# Nanobody binding to methylated-DNA--[protein]-cysteine S-methyltransferase

Target methyltransferase, possibly a single domain: MKTQSPKSFTERVHEIVAQIPKGEVLTYKQVAIMAGKPQAARAVGMIMSKNRSPKIPCHRVIRTDGKMGGYAMGGIERKKQILKEEGYEAL

Starting nanobody (VHH): EVQLVESGGGLVQPGRSLTLSCAASGFVSSSDLMGWYRQAPGKQRELVAAIVNSVPFYADSVKGRFTISRDNAKNSIYLQMNSLRPEDTALYYCALFRERRTGGRSYVVDYWGQGTQVTVSS

A model of the two together, with the target as the first chain:
Amino acid sequence: MKTQSPKSFTERVHEIVAQIPKGEVLTYKQVAIMAGKPQAARAVGMIMSKNRSPKIPCHRVIRTDGKMGGYAMGGIERKKQILKEEGYEAL
Amino acid sequence: EVQLVESGGGLVQPGRSLTLSCAASGFVSSSDLMGWYRQAPGKQRELVAAIVNSVPFYADSVKGRFTISRDNAKNSIYLQMNSLRPEDTALYYCALFRERRTGGRSYVVDYWGQGTQVTVSS
Repeated sequence: MKTQSPKSFTERVHEIVAQIPKGEVLTYKQVAIMAGKPQAARAVGMIMSKNRSPKIPCHRVIRTDGKMGGYAMGGIERKKQILKEEGYEAL
Repeated sequence: EVQLVESGGGLVQPGRSLTLSCAASGFVSSSDLMGWYRQAPGKQRELVAAIVNSVPFYADSVKGRFTISRDNAKNSIYLQMNSLRPEDTALYYCALFRERRTGGRSYVVDYWGQGTQVTVSS
């Protein structure tokens, strides 16, 4: 018997990103694959760009080529600084 | 070129455990996504568990019962399957997604194993 609706793509994205520990990153594509829509990396980016919750470490999601991408809470330089403070060494 | 070889499947009673292994030949980075998919007869292949670096993901149907792990020295991933149920019966495939160029249509699995059968039956 089904008693609950399946989680939405947005909810799965948030759940996945919330699990990324300090010092680690995932790419937008990897989050999309894990959330069940492998083609939806850009939608992951949109979800991250709209995130304002400090519980969701959206700064830990980066581009496939290892570059940062954008960051809604202070721009790309702020994202780089936060990742560096967390122990991630960007190329 | 990468080859993925699964092992560890079998016939077990409900409630028992199995460990699946997937050994990769060739280069695999810990930042590549590796995972387990399964396909029951007449159903579509579904993601069961995946891992990138140290970050695991599990489908809701297996969360709390299955654990994915990676051994970089052996170039392998594992799936510990506890409390097995008849609905876990399926052909289990190891899969690898490589990171590719930005903006490409690289959303398909790059490498699949041949699969290992898990049958849970009383």

The site on the target combines hydrophobic residues (I16, L26, I33 and M34) with polar ones (Q19, T27, Q30 and T64) and charges such as K7, E15, E24, K29 and D65. The nanobody meets it with all three CDR loops and part of its framework. Numbering is sequential along each chain and follows no antibody scheme.

Every structure and binding outcome here is computed, with nothing measured. Each round mutates the nanobody and compares it with the baseline, the best design so far.

## CDR2 and CDR3 at the rim

Round 1 is Y58W+Y107E. In CDR2, Y58 has no steady contact, while Y107 in CDR3 rests on target P38 and Q39. The pair is predicted to improve binding and becomes the baseline. The pose shifts: W58 makes a backbone hydrogen bond to target Q19, E107 grazes K29, and binder A50 and F57 gain packing. Glutamate may suit the nearby lysine, but neither mutation is tested alone.

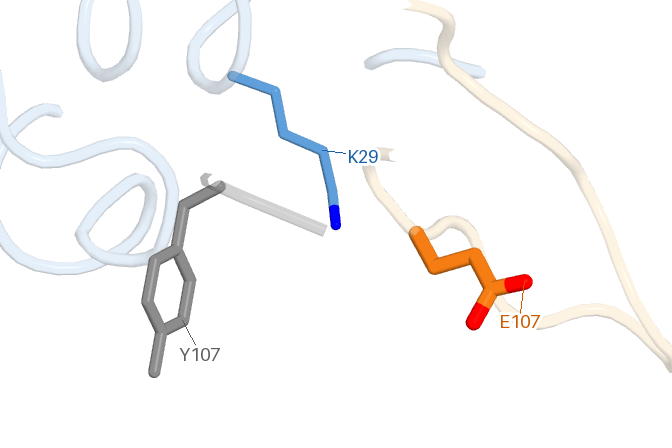
Y107E near target K29, with the old binder laid onto the new pose, the old side chain gray, the new one orange and the target blue. Throughout, dashed lines are the polar contacts of just the one model drawn; the discussion ignores those that don't recur across predictions.

## Around target I33 and M34

Round 2, A50G, removes a CDR2 methyl group that lies against target M34. Predicted binding is reduced. Glycine hardly reaches M34, suggesting that the methyl supplies useful packing.

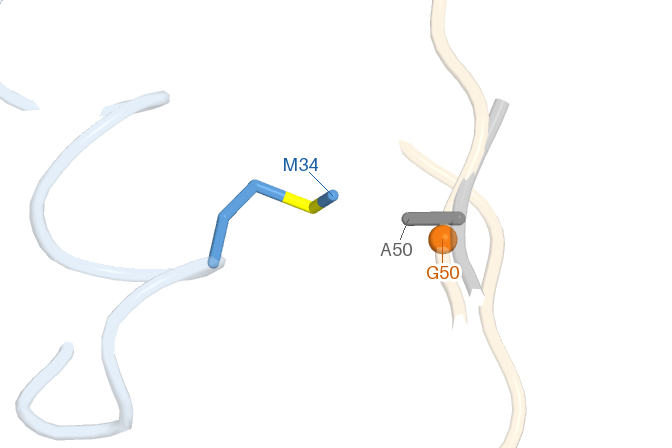
A50G beside target M34.

Round 3 combines L33Y+F97L+S106T. In CDR1, L33 sits against target Q30, I33 and M34. In CDR3, F97 touches target I33, and S106 meets T64 and makes a backbone hydrogen bond to K29. The variant is predicted to bind far worse. No reliable pose emerges, so crowding by the larger tyrosine is only a guess.

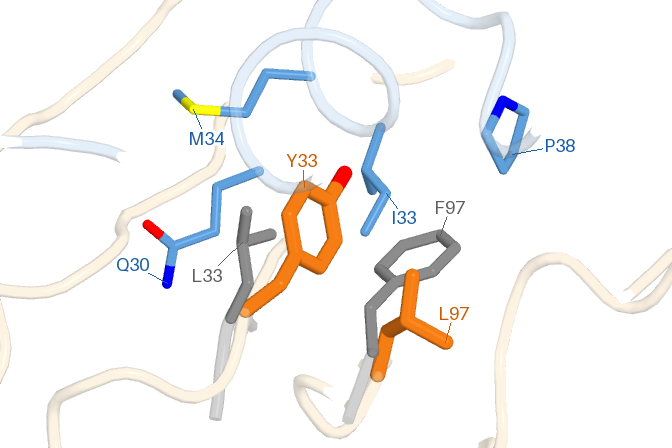
L33Y and F97L with target Q30, I33, M34 and P38.

Round 4, L33G+R101N, replaces the same leucine and a CDR3 arginine that grazes target D65. These mutations are expected to reduce affinity. In a shifted pose, G33 only brushes target Q30, while N101 hydrogen-bonds to T64. The new bonds apparently fail to repay the lost hydrophobic packing.

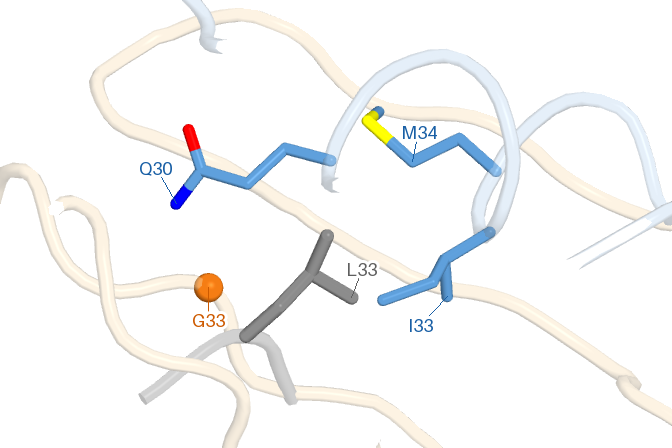
L33G opposite target Q30, I33 and M34.

## CDR3 and the target's threonines

Round 5 is F97H+E99K+R101K. F97 touches target I33, R101 grazes D65, and E99 hydrogen-bonds to T27 and T64 while lying against K29. Predicted binding is essentially unchanged, and the baseline stays. H97 still meets target I33, K99 rests on T64 without the hydrogen bonds, and K101 has no steady partner. The glutamate's bonds seem dispensable, though new packing by binder V52 and S106 may compensate.

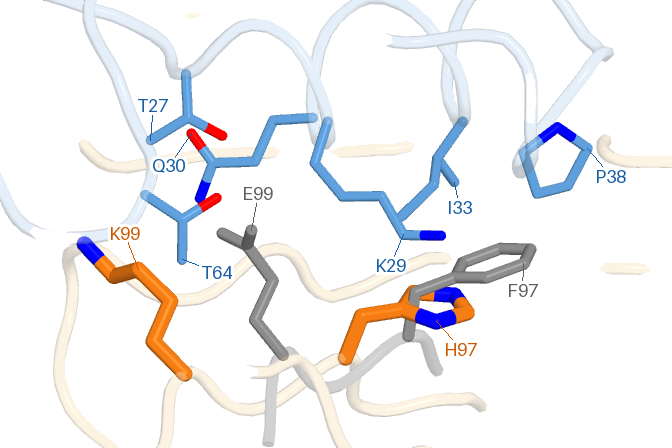
E99K and F97H among target T27, K29, Q30, I33 and T64.

## CDR2 over the hydrophobic patch

Round 6 is F57L+F97E+R101S. In CDR2, F57 spans target I16, Q19, I20, L26 and M34, while F97 and R101 lie by I33 and D65. Predicted binding is greatly reduced. The complex is too uncertain to supply an explanation, although a carboxylate beside target I33 could be costly.

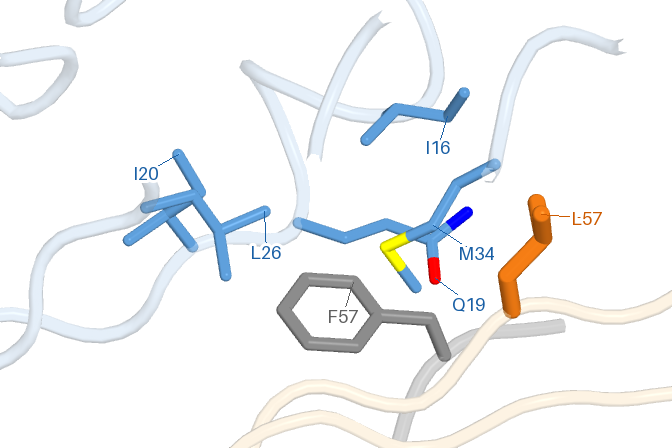
F57L with target I16, Q19, I20, L26 and M34.

Round 7, A50W, enlarges the alanine that touches target M34. It is predicted to impair binding severely. W50 reaches target I33 and M34, but binder V55 loses target E24, F57 loses I20, and E99 loses its hydrogen bond to T64. The indole probably pushes neighboring contacts apart. With round 2, this suggests a space that fits about a methyl group.

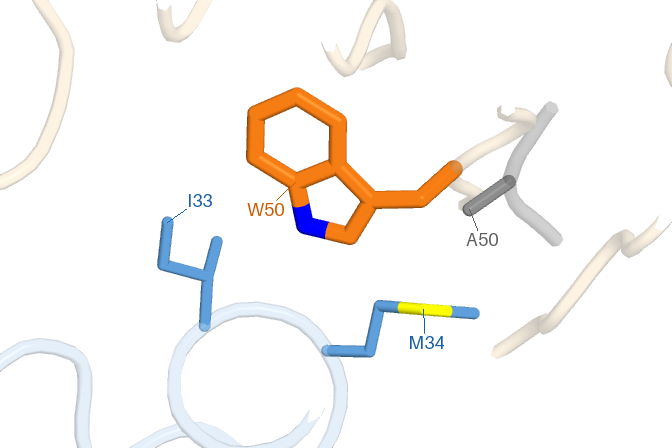
A50W against target I33 and M34.

Round 8, F57S, removes the ring that covers target I16, Q19, I20, L26 and M34. The mutation is expected to enhance affinity and joins the baseline. S57 still touches target I16 and M34, and it hydrogen-bonds to the M34 backbone. The pose shifts, bringing binder V52 onto target L26, Q30 and M34 as A50 leaves M34. A small polar side chain seems to let CDR2 settle more favorably.

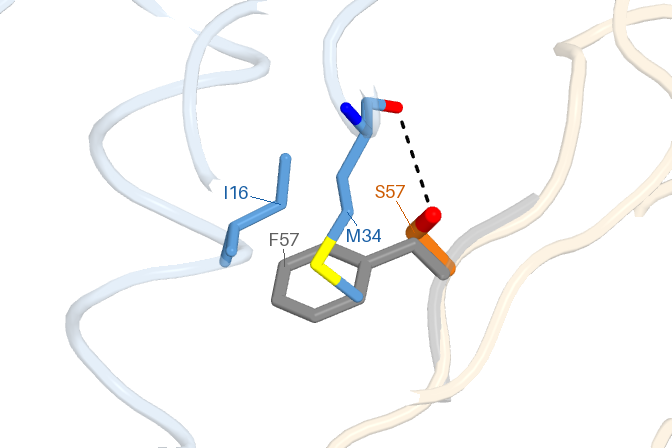
F57S near target I16 and M34, with the old binder laid onto the new pose.

## The polar flanks and the center

Round 9 pairs N53S+E99L. N53 in CDR2 skims target E24 and V25, and E99 hydrogen-bonds to T27 and T64. This variant is predicted to bind worse. S53 gains a hydrogen bond to target E24 while binder S54 loses its backbone bond there, and L99 keeps only packing against T64. Leucine may suit these polar surroundings poorly, but either mutation could be responsible.

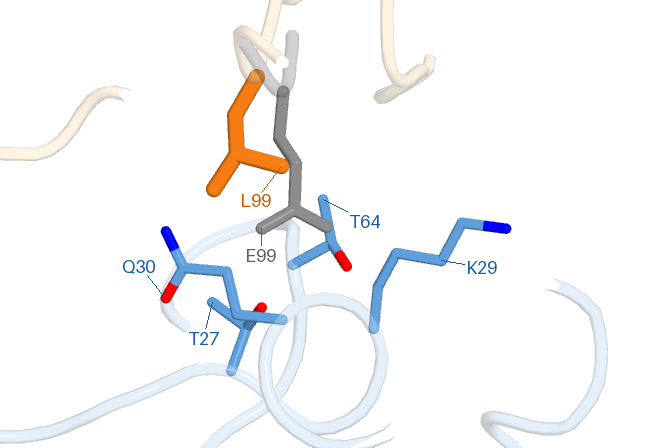
E99L among target T27, K29, Q30 and T64.

Round 10, L33R+I51V, changes the leucine on target Q30, I33 and M34, along with a CDR2 isoleucine that hardly reaches M34. Expected affinity falls sharply. There is no trustworthy pose to inspect, but burying a charge against hydrophobic side chains is a plausible cause.

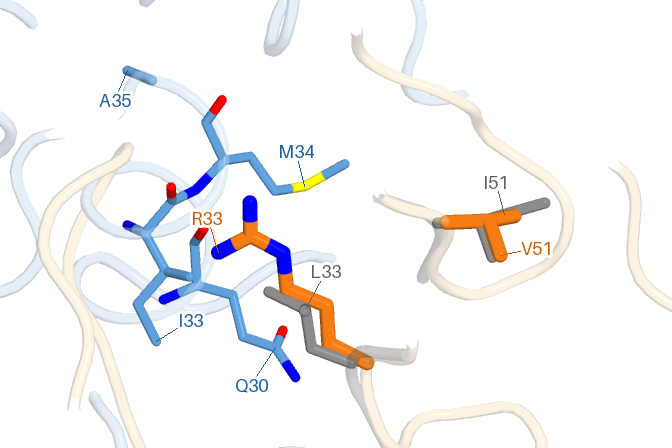
L33R and I51V near target Q30, I33, M34 and A35, with the variant laid onto the earlier pose.

## CDR2 near target I16, CDR3 near target D65

Round 11 is S57R+R101G. S57 contacts target I16 and M34, and in this baseline R101 forms a salt bridge with D65. The pair is predicted to impair binding. R57 forms a salt bridge with target E15, but it approaches the positive R12 and lacks serine's bond to M34. G101 has no steady contact. Both repulsion and lost bonds may contribute.

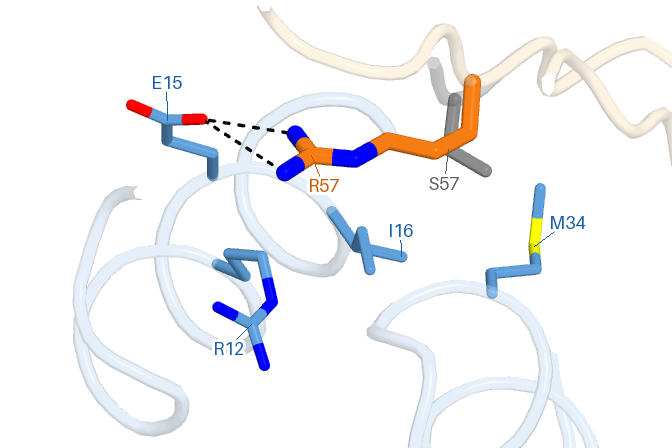
S57R with target R12, E15, I16 and M34.

Round 12, S57F+R100I+R101I, replaces the same residues plus R100, which has no steady partner in the target. Predicted binding is reduced. F57 touches target I16 and M34, I100 stays free, and I101 lies against T64 and D65. The likely cost is polar: serine's hydrogen bond, the D65 salt bridge and the bonds from binder S54 to target E24 all disappear.

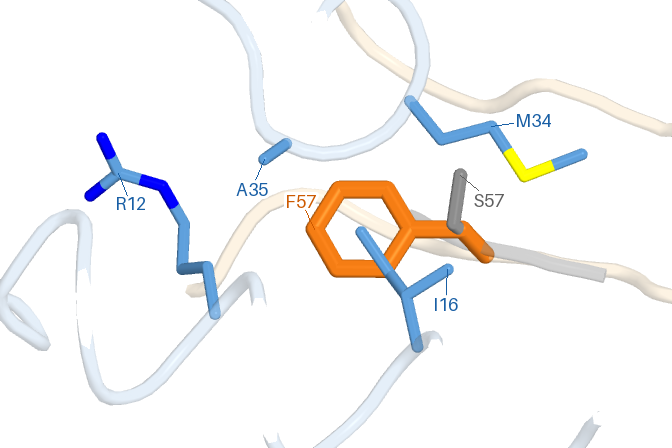
S57F with target R12, I16, M34 and A35.

Round 13 is V55I+S57F. V55 rests on target Q19, I20 and L26, next to S57 on I16 and M34. The design is predicted to bind worse. The pose shifts as F57 reclaims its broad footprint, I55 moves to target P21 and E24, and binder V52 loses its packing. This largely reverses round 8, suggesting that the ring competes with the CDR2 valines for the same surface.

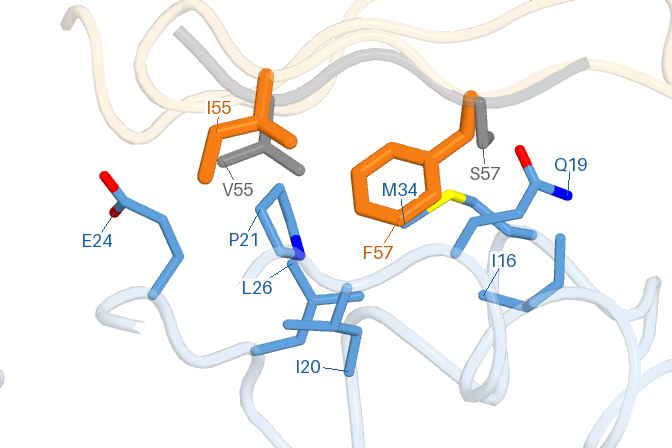
S57F and V55I near target I16, Q19, I20, P21, E24, L26 and M34, with the old binder laid onto the new pose.

## CDR3 and CDR1 along target T27 to M34

Round 14 combines W58Y+F97S+E99R. W58 now has no steady contact, F97 touches target I33, and E99 hydrogen-bonds to T27 and T64. Predicted binding is improved, and all three mutations enter the baseline. Y58 and S97 hold no steady contacts, R99 lies against target T27, and binder L47 and V108 move onto target I33. Removing the ring may make room for them, though no mutation's share is isolated.

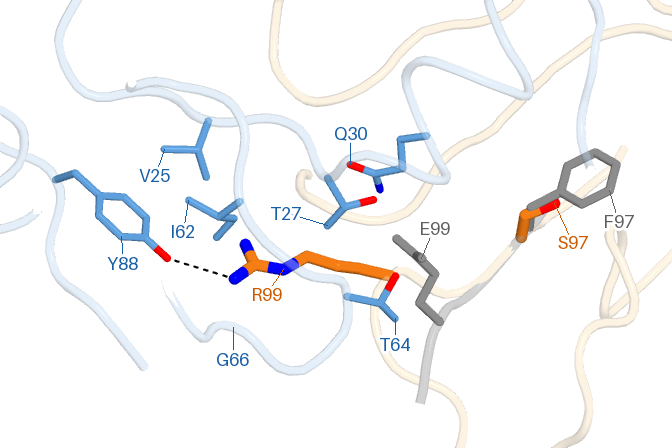
E99R and F97S with target V25, T27, Q30, I62, T64 and Y88.

Round 15 is S97V+R99E+E107Y. S97 is free of the target, R99 touches T27, and E107 grazes K29. Expected affinity stays about the same, so the baseline is kept. V97 brushes target I33, E99 skims T27, Q30 and T64, and Y107 has no steady partner. Such light contacts may explain why even a charge reversal is tolerated.

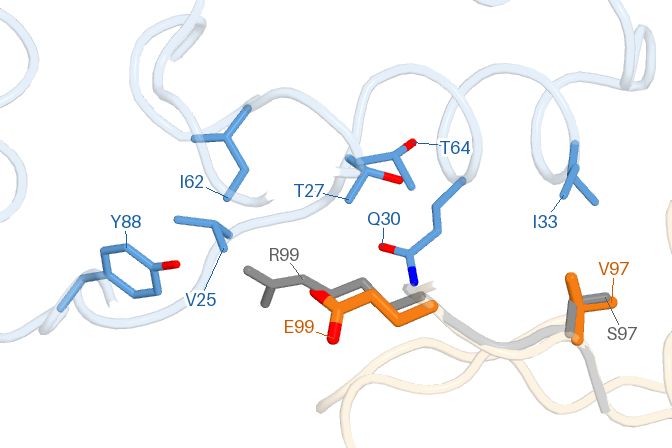
R99E and S97V with target T27, Q30, I33 and T64.

Round 16 is L33I+R100V. L33 lies against target Q30 and I33, and R100 now hydrogen-bonds to the backbone of D65. The mutations are expected to reduce affinity and are not kept. The new isoleucine touches target Q30, I33 and M34, while V100 only grazes T64, and binder L47 and V52 each lose some packing. Either the altered branching at position 33 or the lost hydrogen bond could account for the result.

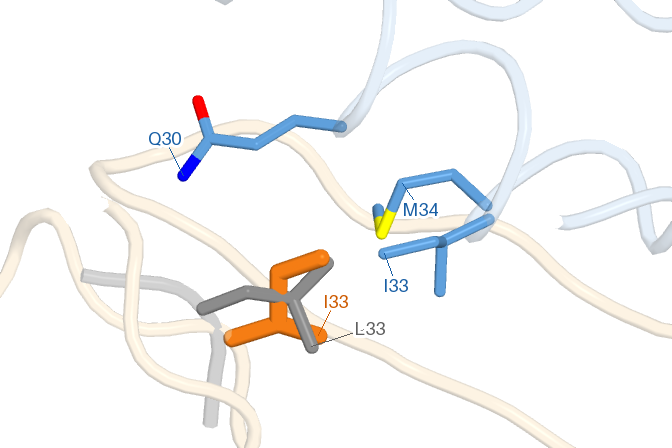
L33I against target Q30, I33 and M34.

## The whole interface

The best design of the series comes from round 14: EVQLVESGGGLVQPGRSLTLSCAASGFVSSSDLMGWYRQAPGKQRELVAAIVNSVPSYADSVKGRFTISRDNAKNSIYLQMNSLRPEDTALYYCALSRRRRTGGRSEVVDYWGQGTQVTVSS

It differs from the start by F57S+F97S+E99R+Y107E and is predicted to bind far better.

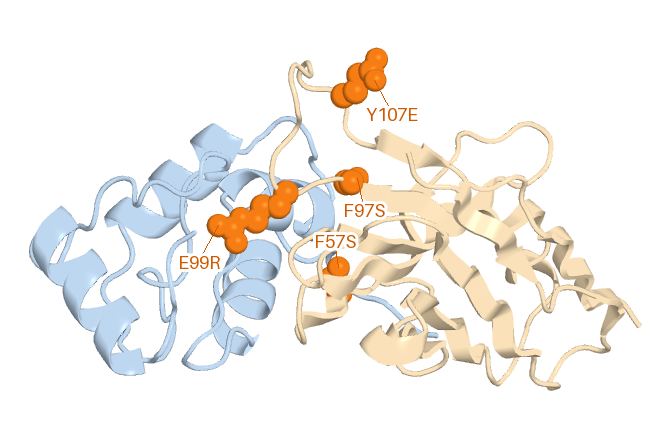
The final complex, with the target pale blue, the binder pale orange and the side chains that differ from the start as orange spheres.

The predictions favor a compact CDR2 over the target's hydrophobic patch. Binder V52 and V55 supply aliphatic packing around target L26, while N53, S54 and P56 hydrogen-bond to V25, E24 and Q19. Single mutations give the firmest evidence: serine is preferred to phenylalanine at binder position 57, and alanine to glycine or tryptophan at 50, the latter tested only with F57 present.

Leucine is favored at binder position 33, against target Q30 and I33. Every variant replacing it is predicted to bind worse, although each carries other mutations. Binder L47 and V108 add hydrophobic cover for target I33. At the edges, framework D60 and K63 pair with target R12 and E15, and binder R100 reaches the D65 backbone.

Binder positions 97, 99 and 107 appear more tolerant, with a long charged side chain of either sign accepted at 99. The predictions argue against bulk at 50 or 57 and, less directly, against glycine, tyrosine or arginine at 33, leucine at 99, and removing whichever CDR3 arginine engages target D65.